A minibinder against DndE

The target is the DNA sulfur modification protein DndE from Pseudomonadota.

Target sequence: MTIDNVRVSKQGRDQLSRLKARTGIGQWNILCRWALCISLAEEGNPRAVAGGERPIEMTWRTFGGEYADVYLAMITERCAHDGLELSPSVLSEQLHAHIHRGIGYLAGDPSIKSIDHLIQKALAVSHGDRAPT

Starting binder sequence: MSERERILRRVRRMSRRELREFARAALRASLEFAASYYAPGPPAEPGEYDPEYERRKAERLDERLGRLLR

All structures here are predictions, and every binding outcome is computed from them rather than measured.

Trial 1 makes E45A in the starting binder, the initial reference, and is computed to be neutral. Neither Glu45 nor alanine makes a lasting target contact from this loop position, so the charge appears to matter little. The substitution is not kept.

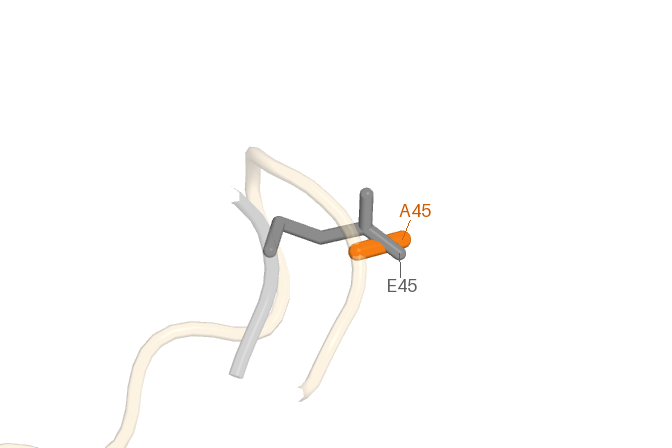
E45A, with the old binder laid onto the new pose and no target residue near enough to draw; close-ups show old side chains in gray, new ones in orange and target residues in blue. The close-ups each come from a single predicted structure, whose polar contacts are dashed; the text counts only contacts that most of the models share.

Trial 2, L31P/P43G, is computed to be unfavorable. Binder Leu31, in helix 2, rests against target Trp34, Leu118 and Ile119, while Pro43 sits in a loop with no stable contact. The variant cannot be placed reliably on the target. Proline probably disrupts the helix and gives up hydrophobic packing, though glycine may also loosen the loop.

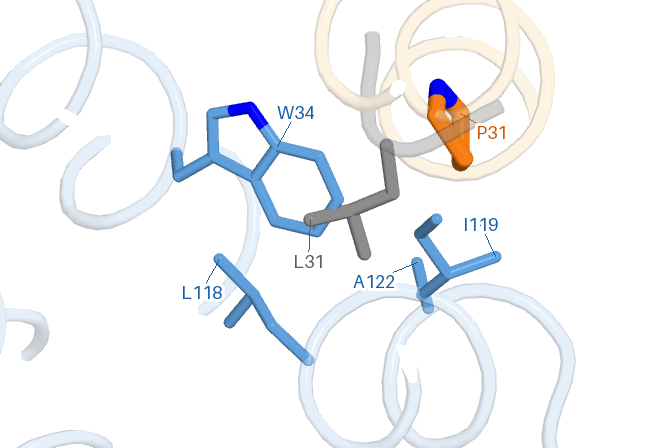
L31P beside target Trp34, Leu118, Ile119 and Ala122.

L68F, in trial 3, is computed to be favorable and becomes the reference. Neither side chain at this helix 3 position holds a steady target contact. Elsewhere, binder Arg4 gains a hydrogen bond to the backbone of target Glu66 and packs against Asp69, while binder Ile7, Arg20 and Asp62 lose contacts. These mixed shifts do not clearly explain the gain.

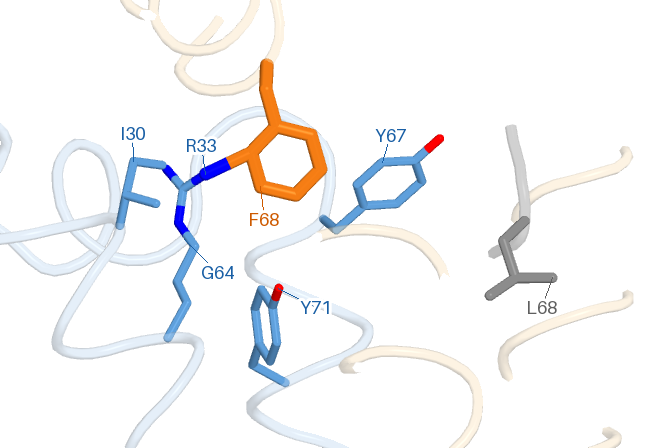
L68F near target Ile30, Arg33, Tyr67 and Tyr71, with the old binder laid onto the new pose.

Trial 4 tests R12L in helix 1, and the computed effect is unfavorable. Binder Arg12 only grazes target Glu77, whereas leucine packs against both Ala73 and Glu77, and binder Arg4 loses the contacts it has just gained. The added packing does not pay, perhaps because a positive charge suits this acidic neighborhood better. Arg12 stays.

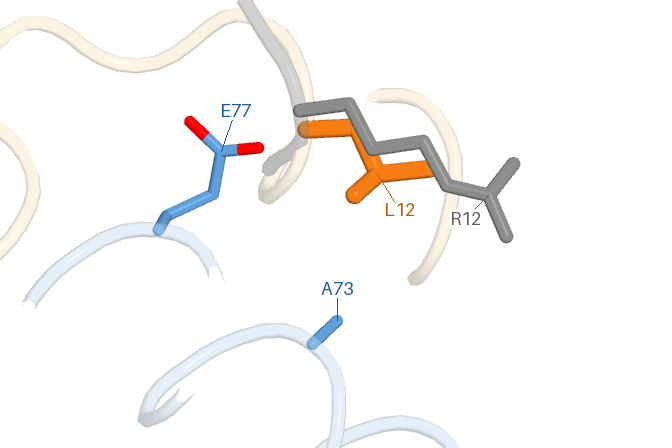
R12L beside target Ala73 and Glu77.

In trial 5, R20E is computed to be strongly unfavorable. Binder Arg20, in helix 2, lies against target Ala41 and Glu43 and forms a salt bridge with the latter. Glutamate keeps only the Ala41 contact. Replacing an attractive charge with a repulsive one beside target Glu42 and Glu43 is the likely cost.

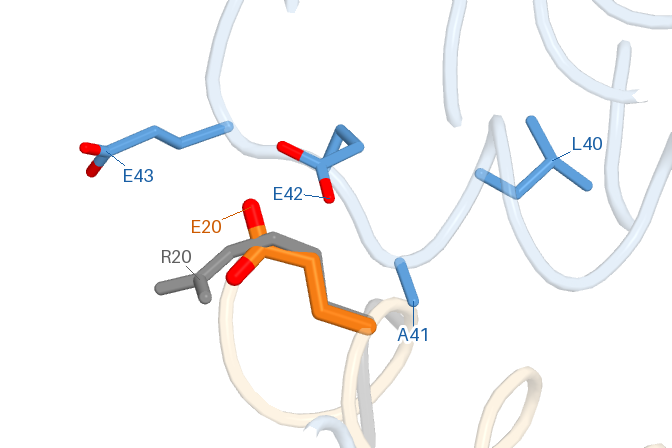
R20E beside target Leu40, Ala41, Glu42 and Glu43.

Trial 6 combines V11Y/S15H, with a computed result that is strongly unfavorable. Binder Val11, in helix 1, fits against target Ala73 and Met74, and Ser15, in the following loop, brushes target His81. No dependable complex emerges for the variant. Tyrosine may be too large for the space valine fills, but the histidine could also contribute.

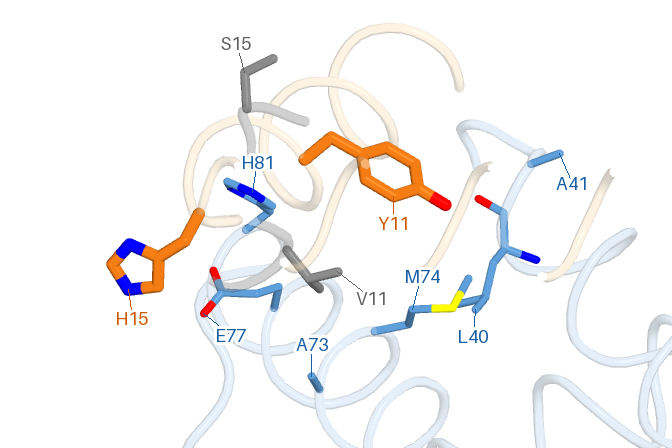
V11Y/S15H laid onto the earlier design's pose, near target Ala73, Met74, Glu77 and His81.

S30Y, the substitution in trial 7, is also computed to be strongly unfavorable. Binder Ser30, in helix 2, sits against target Trp34 and hydrogen-bonds to it. With tyrosine, the binder's position becomes uncertain. Both residues carry a hydroxyl, so the likely problem is the ring's bulk where the helix runs close to the target.

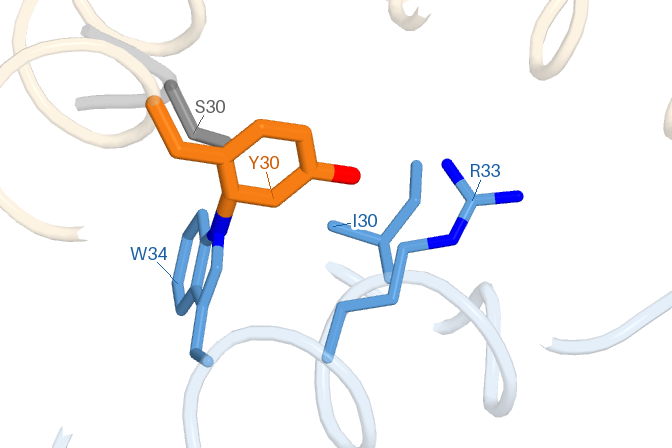
S30Y beside target Ile30, Arg33 and Trp34.

Trial 8 makes R16K at the start of helix 2 and is computed to be unfavorable. Binder Arg16 forms a salt bridge with target Asp82 and a hydrogen bond to the backbone of His81, despite lying near the like-charged Arg78. Lysine still packs on His81 and bonds to it through its own backbone, but loses both of those arginine interactions. Charge alone seems insufficient without the reach and multiple donors of the guanidinium group.

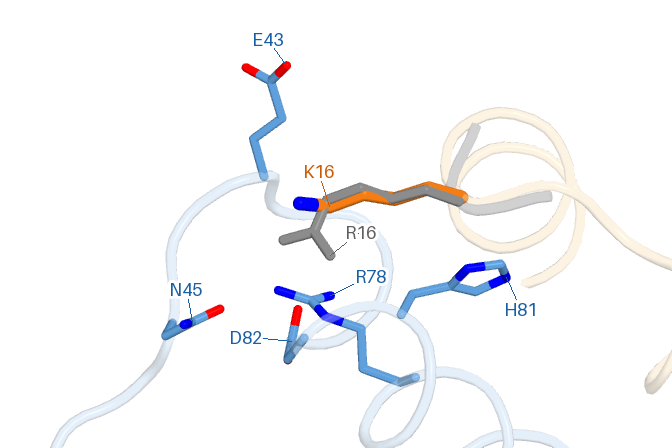
R16K among target Glu43, Arg78, His81 and Asp82.

For trial 9, L19Y/E32V, the computed outcome is strongly unfavorable. Both positions lie in binder helix 2, where Leu19 nestles against target Met74, Glu77 and Arg78, and Glu32 touches target Leu123. The variant has no trustworthy binding arrangement. Tyrosine may overfill the leucine site and valine may weaken the helix, but the two effects cannot be separated.

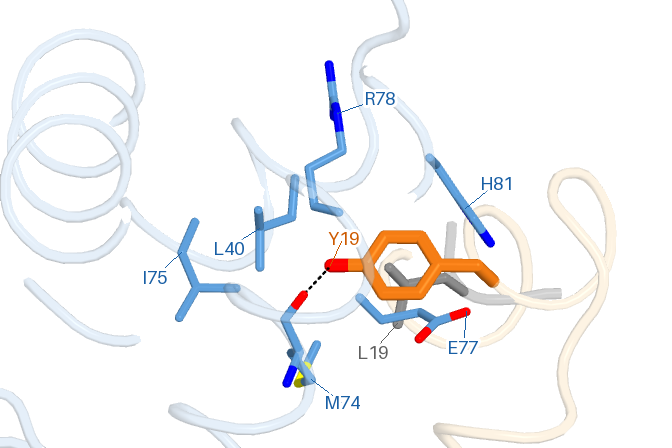
L19Y among target Leu40, Met74, Glu77, Arg78 and His81.

Trial 10, Y38M, is computed to be unfavorable. Binder Tyr38, toward the end of helix 2, packs against target Ile115. Methionine loses that contact and only skims target Ile25, which suggests that a broad, rigid ring covers this edge better than a flexible chain.

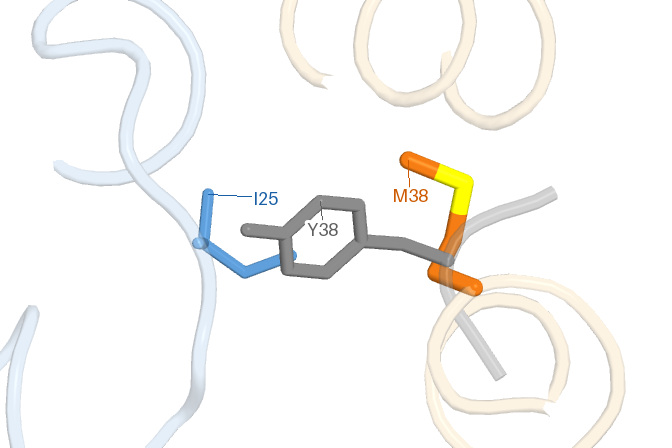
Y38M near target Ile25, with the old binder laid onto the new pose.

Trial 11 returns to helix 1 with R12N, which is computed to be strongly unfavorable. Asparagine makes only glancing contact with target Ala73 and Glu77, and binder Arg4 loses its packing on target Tyr67. The contacts say little about why the loss is so large. Both leucine and asparagine remove the charge near Glu77, and asparagine's poorer fit to a helix may explain why it fares worse.

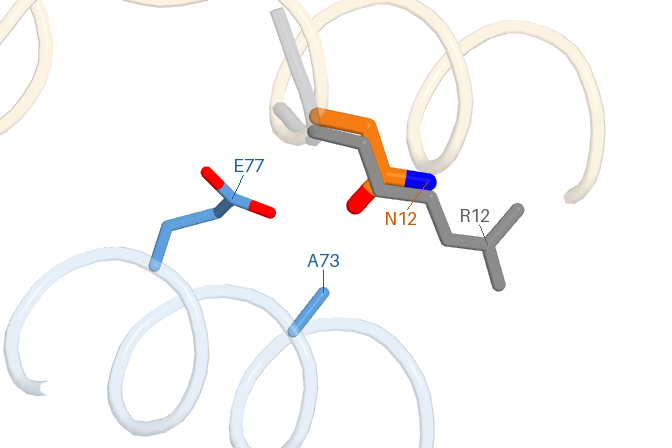
R12N beside target Ala73 and Glu77.

The pair S15D/L27M, in trial 12, is computed to be unfavorable. Aspartate, like serine, makes little contact with target His81. In binder helix 2, Leu27 lies against target Trp34 and Ile38, whereas methionine keeps Ile38 and exchanges Trp34 for Cys37. Losing the tryptophan contact may matter, though the new charge at position 15 cannot be ruled out.

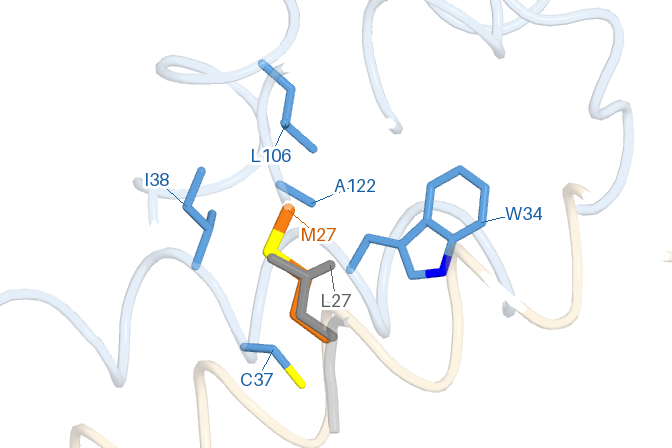
L27M among target Trp34, Cys37, Ile38, Leu106 and Ala122.

Trial 13 introduces E32M/L61E, is computed to be favorable and replaces the reference. Methionine gives up the contact that binder Glu32 makes with target Leu123. In helix 3, where Leu61 has no lasting contact, glutamate just reaches target Ile30. The added packing comes elsewhere, from binder Ile7 on target Val70, Arg28 on Ala122 and Ala34 on Ile25. The benefit may be indirect, and neither substitution can be credited alone.

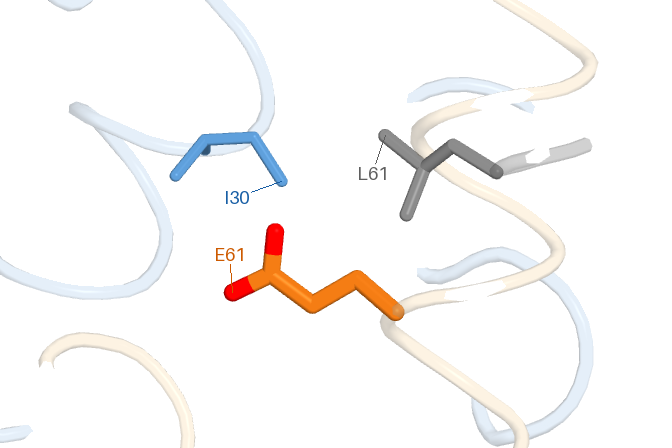
L61E near target Ile30, with the old binder laid onto the new pose.

In trial 14, A26Y/L27I is computed to be strongly unfavorable. Binder Ala26 lightly touches target Cys37, next to Leu27 on target Trp34 and Ile38. The prediction finds no convincing placement for the variant. A tyrosine in so tight a spot could push helix 2 away, and isoleucine's branching could also disturb the fit.

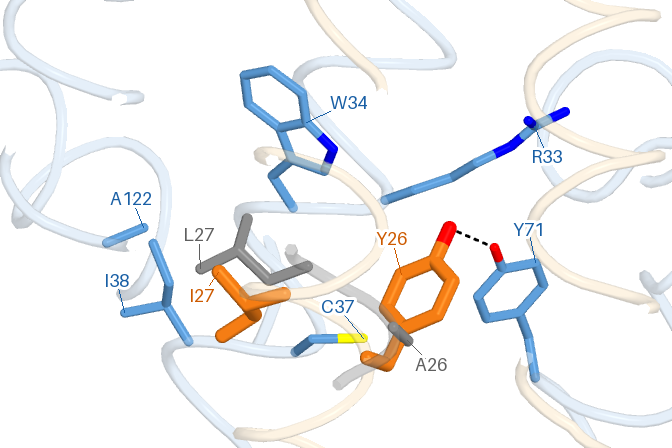
A26Y/L27I near target Arg33, Trp34, Cys37 and Ile38.

Trial 15 pairs S15H/R20F, and computation rates it strongly unfavorable. The complex is too uncertain for new contacts to be read. Phenylalanine cannot replace the salt bridge from binder Arg20 to target Glu43, which agrees with the R20E result. However, S15H, beside target His81, also appears in trial 6 and may share responsibility.

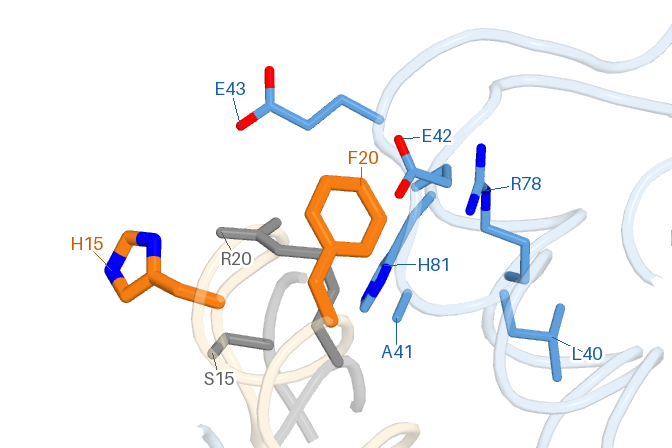
S15H/R20F near target Ala41, Glu42, Glu43 and His81.

A23L, in trial 16, is computed to be strongly unfavorable. Binder Ala23 tucks helix 2 against target Cys37, Leu40 and Ala41, and the leucine variant has no reliable docked position. Although the patch is hydrophobic, it apparently leaves little room beyond a methyl group.

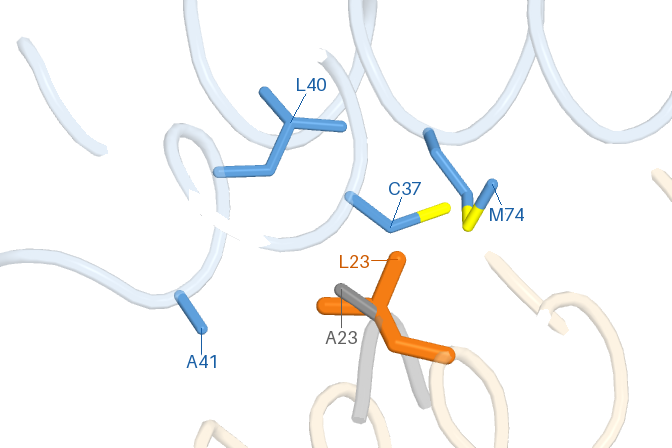
A23L against target Cys37, Leu40, Ala41 and Met74.

Trial 17 makes L27F, which is computed to be favorable and is carried forward as the reference. Phenylalanine keeps leucine's contacts with target Trp34 and Ile38 and extends to Leu118 and Ala122. Binder Leu31 and Ala35 also gain packing on target Ile115, and Tyr38 on target Gln27. The ring seems to fill a hydrophobic pocket that leucine only partly occupies, something neither the methionine nor the isoleucine variant is seen to do.

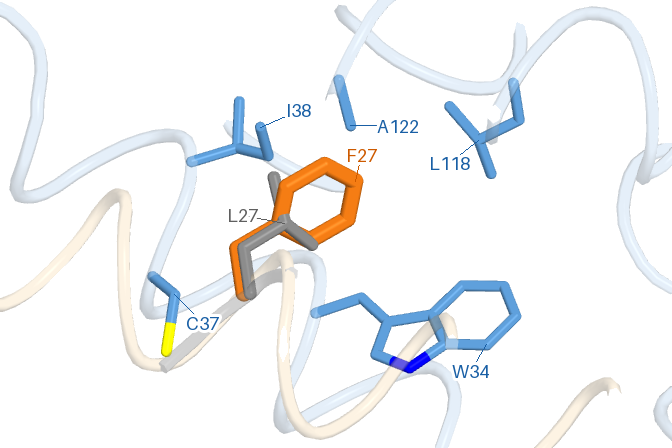
L27F among target Trp34, Cys37, Ile38, Leu118 and Ala122.

Trial 18, R28A/E61L, is computed to be strongly favorable and becomes the reference. Binder Arg28, in helix 2, lies against target Ala122 and Ser126, whereas alanine only grazes Ala122. The restored Leu61 packs against target Tyr67, in place of glutamate's contact with Ile30. Binder Tyr38 now hydrogen-bonds to target Gln27, and the loop engages through Pro46 on Gln27 and Tyr49 on Thr62, although binder Ser30 loses its hydrogen bond to Trp34. Less bulk at 28 and a nonpolar residue at 61 may let the binder settle more fully, but their shares are unknown.

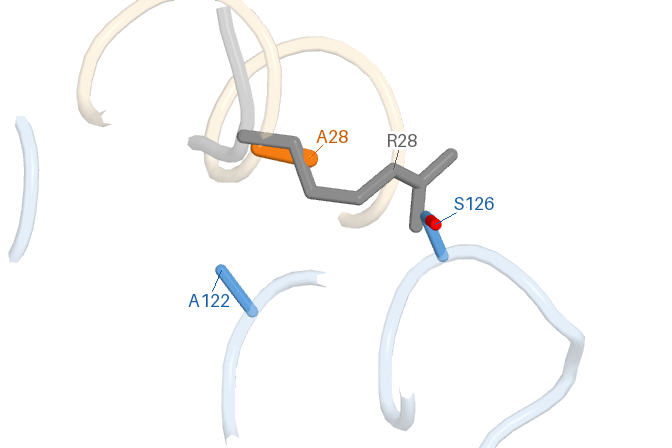
R28A beside target Ala122 and Ser126.

The best design overall is that of trial 18, which differs from the start by L27F/R28A/E32M/L68F. Its modelled interface is confident, and the changes together are computed to be strongly favorable.

Final binder sequence: MSERERILRRVRRMSRRELREFARAAFAASLMFAASYYAPGPPAEPGEYDPEYERRKAERLDERLGRFLR

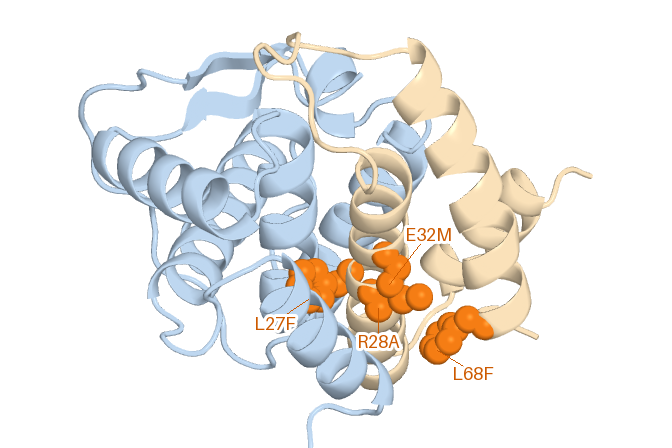
The final complex, with the target in pale blue, the binder in pale orange and side chains that differ from the start as orange spheres.

The predictions favor a binder whose helix 2 matches the depth of the target surface. Binder position 27 prefers phenylalanine in the pocket formed by target Trp34, Ile38, Leu106 and Ala122, with Leu31 covering the adjoining Ile115, Leu118 and Ile119, and an aromatic Tyr38 at the edge. Binder positions 23 and 30, and possibly 26, should stay small. Medium-sized aliphatic residues, binder Val11 and Leu19, suit the surface around target Met74, and Leu61 against target Tyr67 together with Ala28 is the favored combination.

Around this core, the predictions favor arginine at binder position 16 for target His81 and Asp82, at 20 for Glu43, and at 12 near Glu77. They argue against removing those arginines, even for lysine at 16, and against bulky residues at the close-fitting positions. Proline in helix 2 and histidine at binder position 15 also warrant caution, though each is tested only alongside another substitution.